User: The target is the RRM domain of RNA-binding protein 12 from Pongo abelii: GPTVIKVQNMPFTVSIDEILDFFYGYQVIPGSVCLKYNEKGMPTGEAMVAFESRDEATAAVIDLNDRPIGSRKVNLY

The starting nanobody, numbered sequentially rather than by an antibody scheme: EVQLVESGGGLVQPGGSLRLSCAASGFTFEEIPTSWVRQAPGKGLEWIGRIYIKGIIIYNPSLKSLVTISRDNSKNTLYLQMNSLRAEDTATYYCARGSRILFYGSDGFDIWGQGTTVTVSS

Predicted structure:
């Protein structure tokens, strides 16, 4: 079943398109990217992203952890 | 120019084995995940499996016992080994490079090969 991972340390200005480009070739469920905001409505640099299965999510974490979006190395878990 | 070229198809008897090849140019299989996909005559596309950048392979569970995906980075070539072939495995087999979109037919891939045809017949 669907598996969600957390994405951290993205630029506060990140767009959905940039997140989808980061995961290019990986099986992100369409529409599943959910950017996180704090209580003041400001971006936290975090998102939740869903994959079709645990195995797909694991492949993405292994392959893409510490790769950059912009100048920032992104953490996946 | 980015290209994928499949080869190795042909006529095989039921119970036989066949290895298909997919040669890449313009990129390496260590840069973008790539899949094997097949289409039987008159049917929709069926995903077989995918190899990821660091070599993780994920198979369609219904085909997992039939197939093995591998690659040879020195030849920039992806392989599909098929065993215990049956008439229902008759299809055109493609390799296809991934895109942003989750695979639902052809929209999940940005570069396709021309396909190689496998016919399983007694």
């Amino acid at each position: 079943g669907p598996t969600v991972i957390k994405v951290q340390n993205m630029p506060f200005t990140v767009s959905i398109d940039e997140i989808l480009d980061f995961f290019y070739g990986y099986q992100v469920i369409p529409g599943s990217v959910c950017l996180k905001y704090n209580e003041k409505g400001m971006p936290t640099g975090e998102a939740m992203v869903a994959f079709e299965s645990r195995d797909e999510a694991t492949a993405a974490v292994i392959d893409l952890n510490d790769r950059p979006i912009g100048s920032r190395k992104v953490n996946l878990y | 120019e980015v290209q994928l070229v499949e080869s190795g198809g042909g006529l095989v008897q039921p119970g036989g084995s066949l290895r298909l090849s997919c040669a890449a140019s313009g990129f390496t299989f260590e840069e973008i995940p790539t899949s094997w996909v097949r289409q039987a005559p008159g049917k929709g596309l069926e995903w077989i499996g995918r190899i990821y950048i660091k070599g993780i392979i994920i198979y369609n569970p219904s085909l997992k016992s039939l197939v093995t995906i591998s690659r040879d980075n020195s030849k920039n070539t992806l392989y599909l080994q098929m065993n215990s072939l049956r008439a229902e495995d008759t299809a055109t087999y493609y390799c296809a490079r991934g895109s942003r979109i989750l695979f639902y037919g052809s929209d999940g891939f940005d570069i396709w090969g021309q396909g190689t045809t496998v016919t399983v017949s007694s």

All structures and outcomes here are computed predictions, with no binding measured.

The first step edits the nanobody with Pro33His in CDR1 and Ile56Tyr in CDR2. What happens?

Expert: This variant is expected to be a much weaker binder. Pro33 rests on target Gly25 and Tyr26, and Ile56 on the target's helical Ala59 and Ile62. The larger rings may not fit, but the variant cannot be placed reliably, so its contacts are unknown. The starting sequence remains the working design.

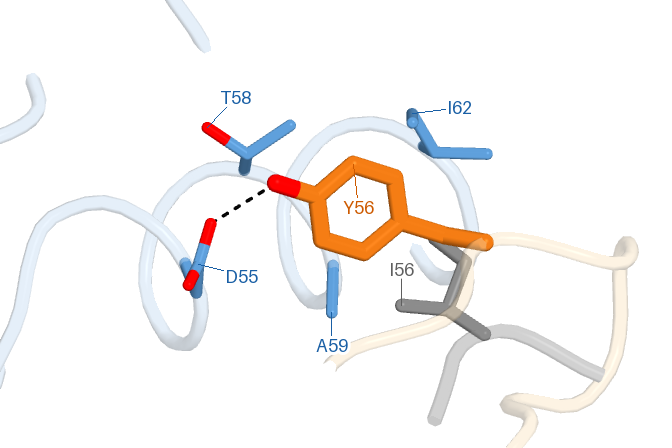
Ile56Tyr near target Ala59 and Ile62, with the old side chain gray, the new one orange and target residues blue. These views use one predicted model apiece and draw its polar contacts as dashes; a bond that most other predictions lack is treated as absent in the text.

User: What about Pro33Val with Gly98Met in CDR3?

Expert: The pair is expected to reduce affinity. Gly98 only grazes target Tyr24 and Gly25, beside the patch under Pro33. No dependable binding geometry emerges, though methionine could crowd this loop, or proline's rigidity could be missed.

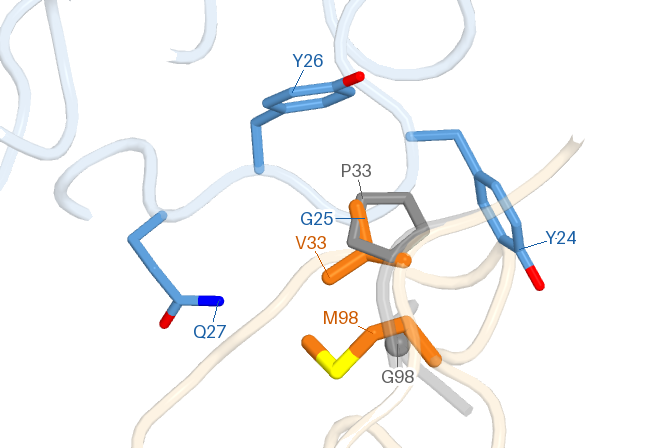
Pro33Val and Gly98Met beside target Tyr24, Gly25, Tyr26 and Gln27.

User: And Ile53Pro, Ile58Gln and Tyr104Phe?

Expert: The calculation disfavors them. Ile53's backbone hydrogen-bonds to target Asp63, Ile58 lies against target Asp55 and Glu56, and Tyr104 skims target Glu52. The new contacts are uncertain, but proline has no backbone NH to donate, which may contribute.

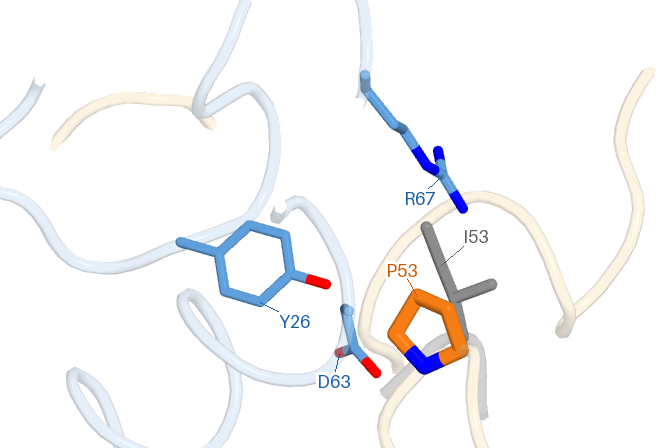
Ile53Pro with target Tyr26, Asp63 and Arg67.

User: How do Ile58Leu and Ser99Gln fare?

Expert: Predicted affinity is about unchanged, and neither edit is kept. Leucine covers target Asp55 and Glu56 as its isomer does. Gln99 trades serine's contacts with target Tyr24 and Gly25 for a backbone hydrogen bond to target Gln27. Binder Lys54 gains packing on target Ile62, while binder Arg100 loses its salt bridge to target Asp17, so the changes may cancel.

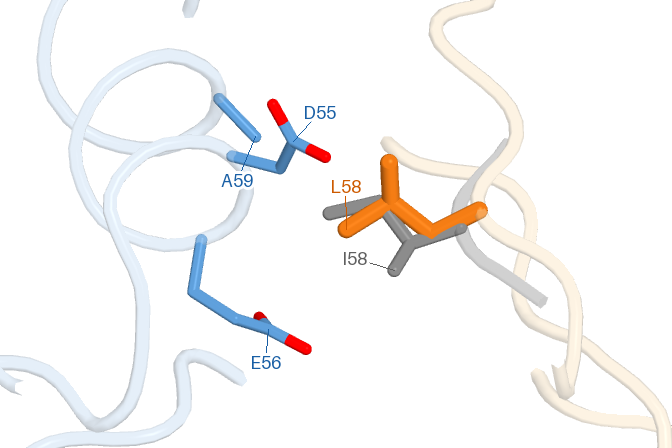
Ile58Leu against target Asp55, Glu56 and Ala59.

User: The next step combines Arg50Thr, Gly98His and Leu102Glu.

Expert: These edits are expected to reduce affinity sharply. Arg50 meets target Gln27 and forms a salt bridge with target Glu56, which threonine cannot replace. Gly98 and Leu102 make only glancing contact, the latter with target Pro30. The variant's position is unresolved, but a more negative binder plausibly suits this acidic site poorly.

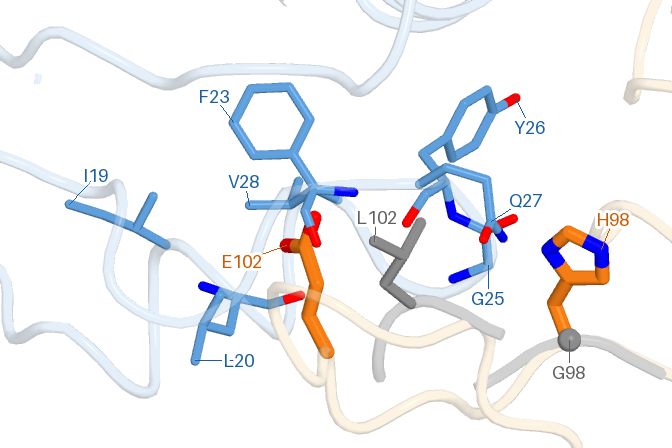
Leu102Glu and Gly98His, overlaid on the earlier design's pose, near target Leu20, Gly25 and Val28.

User: What do Ile53Met and Gly98Asp do?

Expert: A weaker binder is expected. Ile53 sits against target Asp63, and Gly98 at the edge of target Tyr24 and Gly25. Without a trustworthy new complex, losing a branched side chain and adding a charge by that loop are only possible causes.

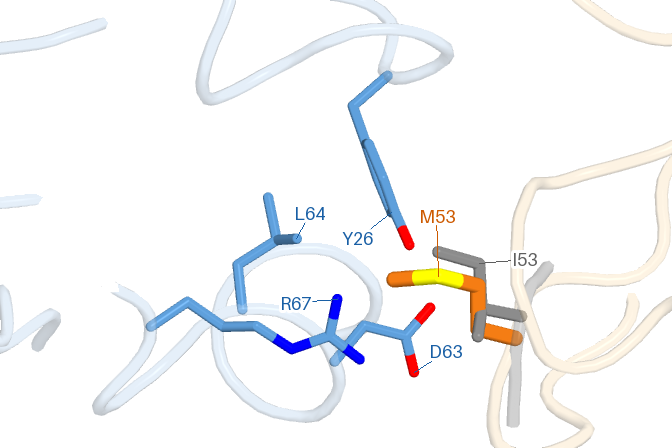
Ile53Met near target Tyr26, Asp63 and Leu64.

User: And Pro33Met with Tyr104Phe?

Expert: This pair is disfavored by the calculation, and its placement is unclear. Tyr104 hardly reaches the target, so losing proline's fit on target Gly25 and Tyr26 seems the likelier cause, although neither edit is tested alone.

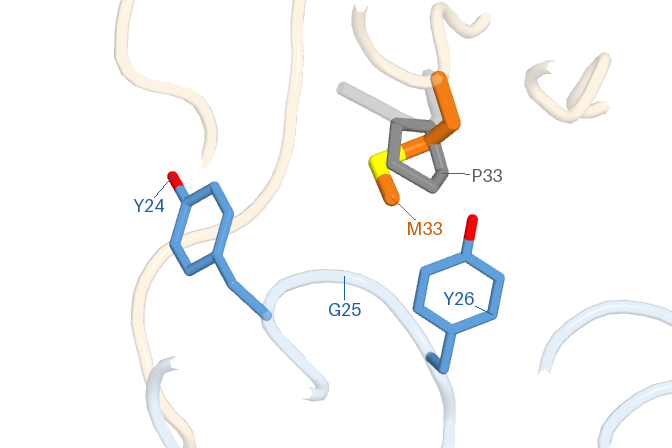
Pro33Met beside target Tyr24, Gly25 and Tyr26.

User: What follows from Tyr52Arg and Arg100Lys?

Expert: The result is expected to be a far weaker binder. Tyr52 lies on target Tyr26 and Ala59 and hydrogen-bonds to target Glu56. Arg100 bridges to target Asp17 and Asp21 while leaning on target Leu20 and Tyr24. The replacements have no reliable contacts to inspect. Arginine lacks the aromatic ring, and lysine keeps the charge but may span two carboxylates less well.

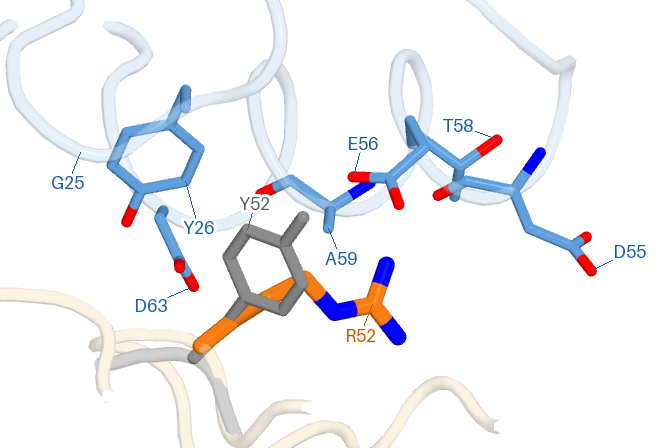
Tyr52Arg, overlaid on the earlier design's pose, among target Tyr26, Glu56 and Ala59.

User: How about Ile101Val and Phe103Tyr in CDR3?

Expert: They are expected to enhance affinity, and both enter the working design. Neither original residue touches the target consistently. Val101 now settles against target Pro30 and Tyr103 brushes it, suggesting a useful extra nonpolar contact.

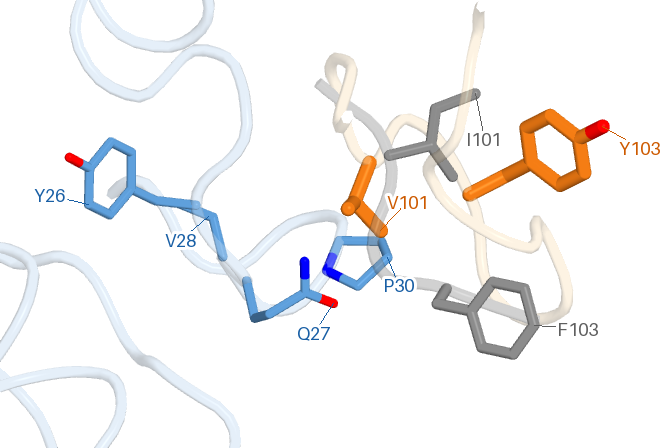
Ile101Val and Phe103Tyr near target Val28 and Pro30.

User: From there, what about Tyr52Thr, Ile58Thr and Val101Leu?

Expert: The calculation strongly disfavors this step and yields no convincing arrangement. Threonine is probably too short to reproduce Tyr52's packing and its hydrogen bond to target Glu56. The edits also alter the residues resting on target Asp55 and Pro30, so the cause may be shared.

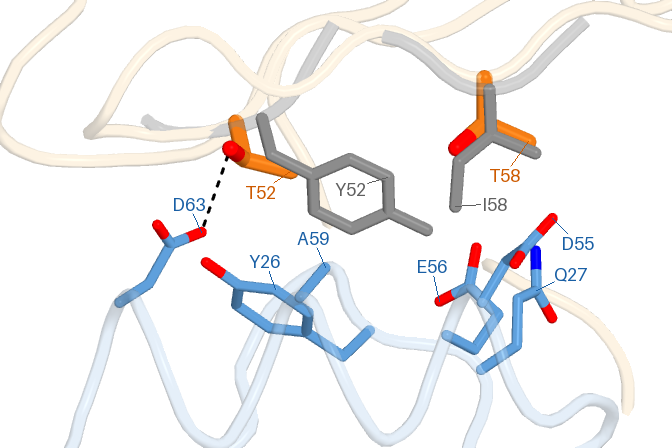
Tyr52Thr and Ile58Thr with target Tyr26, Asp55, Glu56 and Ala59.

User: Next are Ser99Gly, Tyr104Pro and Gly108Ile, all in CDR3.

Expert: This variant is expected to be a stronger binder and becomes the working design. Gly99 keeps serine's backbone hydrogen bond with target Gly25, which needs no side chain. Pro104 nestles against target Pro30, which tyrosine only skims, and Ile108 reaches target Gln27 where glycine has no steady contact. Binder Asp110 gains packing on target Tyr24, while binder Arg50 loses it on target Gln27. The added nonpolar contact may explain the gain.

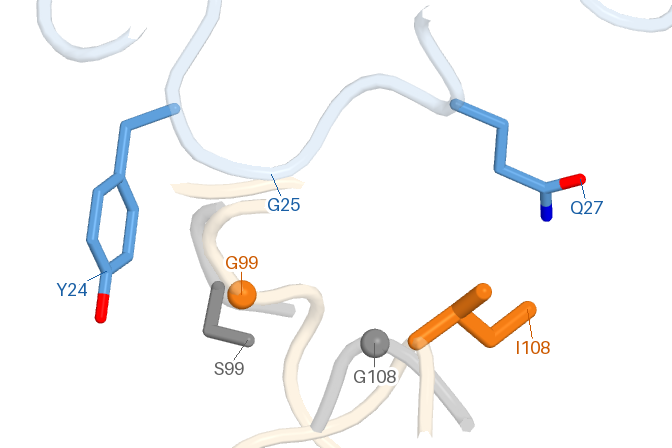
Ser99Gly and Gly108Ile beside target Tyr24, Gly25 and Gln27.

User: What of Tyr52Lys, Ile53Asp and Lys54Tyr?

Expert: They are expected to reduce affinity greatly. In the working design, Ile53 and Lys54 both hold target Asp63 through backbone hydrogen bonds and packing. The new geometry is uncertain, but Asp53 could repel that carboxylate, and Lys52 gives up the ring lying on target Tyr26 and Ala59.

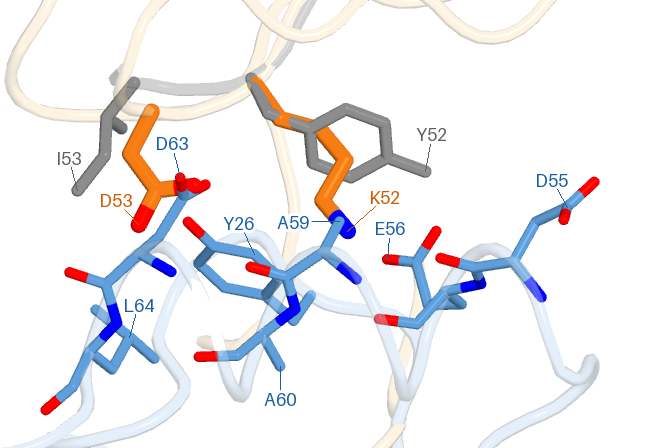
Tyr52Lys and Ile53Asp, overlaid on the earlier design's pose, near target Tyr26, Glu56 and Asp63.

User: And Pro33Ala, Ile56Tyr and Pro104Tyr?

Expert: A much weaker binder is expected, with no clear placement. The step removes the prolines resting on target Gly25, Tyr26 and Pro30, and enlarges the residue facing target Ala59 and Ile62. Both variants carrying Tyr56 fare badly, but both also lose Pro33, so the effects cannot be separated.

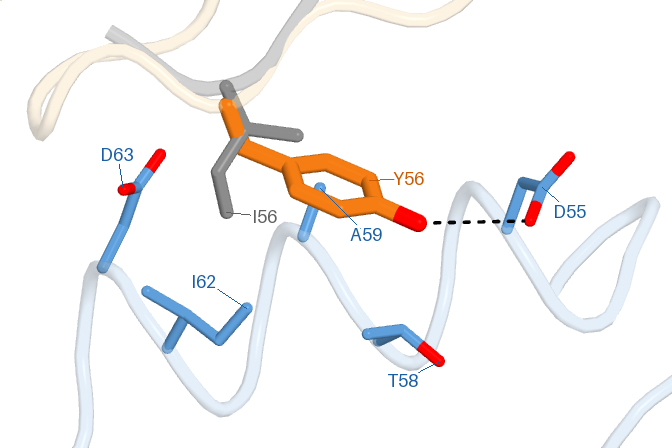
Ile56Tyr with target Ala59, Ile62 and Asp63.

User: What happens with Arg100Asn and Tyr103Arg?

Expert: The pair is heavily disfavored by the calculation. Asn100 makes no steady contact, forfeiting the salt bridges to target Asp17 and Asp21 and the packing on target Leu20 and Tyr24. Arg103 grazes target Pro30 much as tyrosine does, but binder Val101 loses its hold there. The loss of Arg100's reach and charge is the likeliest explanation, though it is not isolated.

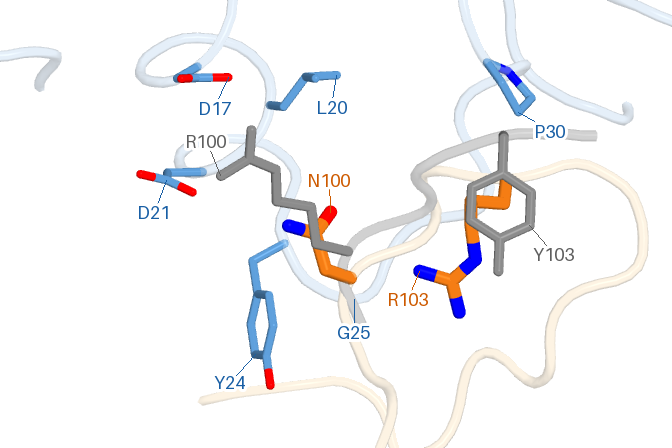
Arg100Asn and Tyr103Arg with target Asp17, Asp21, Tyr24 and Pro30.

User: How do Ile32Phe, Ile56Met and Ile58Tyr compare?

Expert: Together they are expected to reduce affinity substantially. Ile32 touches target Tyr24, Ile56 target Ala59 and Ile62, and Ile58 target Asp55. Longer or bulkier side chains may spoil these fits, but the modelled complex is too uncertain to show how.

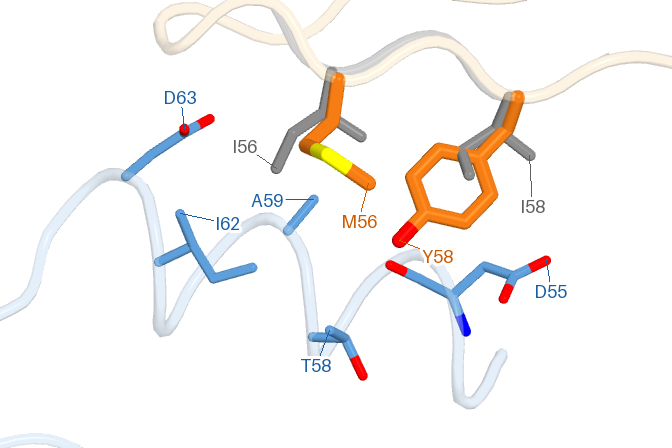
Ile58Tyr and Ile56Met, overlaid on the earlier design's pose, near target Asp55, Ala59 and Ile62.

User: What about Glu31Asp, Gly98Asn and Phe109Tyr?

Expert: The calculation favors this step, and all three edits join the working design. Where glycine only grazes, Asn98 presses on target Gly25 and hydrogen-bonds to its backbone. Binder positions 31 and 109 lack steady contacts before and after. Packing returns between binder Arg50 and target Gln27 and between binder Ile58 and target Glu56, but lapses between binder Asp110 and target Tyr24. A small neutral amide may suit position 98 better than methionine, histidine or aspartate, though each comes with other edits.

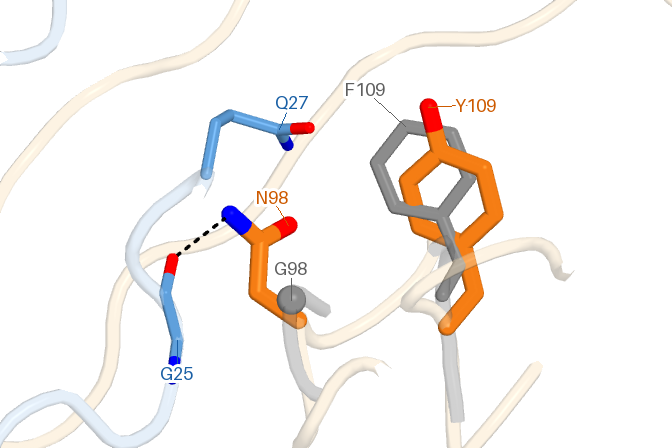
Gly98Asn and Phe109Tyr near target Gly25 and Gln27.

User: Which design is best overall?

Expert: The working design now carries Glu31Asp, Gly98Asn, Ser99Gly, Ile101Val, Phe103Tyr, Tyr104Pro, Gly108Ile and Phe109Tyr. It is expected to be a much stronger binder than the start, with a confidently predicted interface.

Its sequence is: EVQLVESGGGLVQPGGSLRLSCAASGFTFEDIPTSWVRQAPGKGLEWIGRIYIKGIIIYNPSLKSLVTISRDNSKNTLYLQMNSLRAEDTATYYCARNGRVLYPGSDIYDIWGQGTTVTVSS

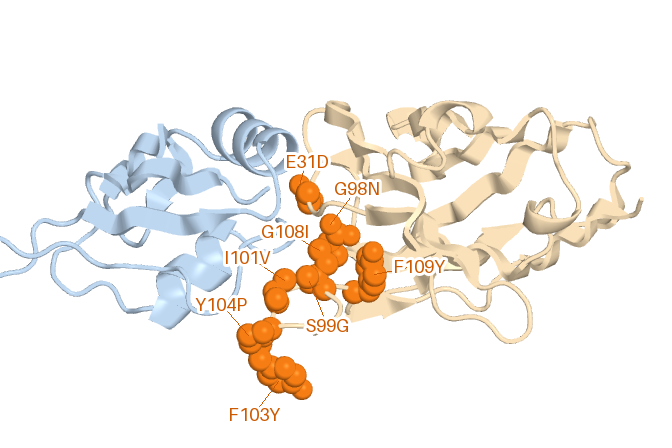
The final complex, with the target pale blue, the binder pale orange and side chains that differ from the start as orange spheres.

User: What does this target want from a binder?

Expert: The predictions favor arginines facing its acidic residues: binder Arg100 at target Asp17 and Asp21, and binder Arg50 at target Glu56. Along the target helix from Asp55 to Asp63, they favor a CDR2 with aromatic Tyr52, isoleucine at 56, isoleucine or leucine at 58, and a backbone NH at 53 available to target Asp63.

The target loop from Tyr24 to Pro30 appears to suit compact side chains and hydrogen bonds. Binder Ile32 and Pro33 cover its beginning, binder Asn98 and Gly99 bond to the backbone of target Gly25, and binder Asp110 bonds to target Tyr24. Small nonpolar Val101 and Pro104 of the binder meet target Pro30. Every favored step adds CDR3 contact with this loop.

The predictions disfavor variants that replace binder Pro33, Arg50, Tyr52 or Arg100, put aromatic rings at 32, 56 or 58, or add acids at 53, 98 or 102. Since every step combines edits, these preferences for single positions remain inferences.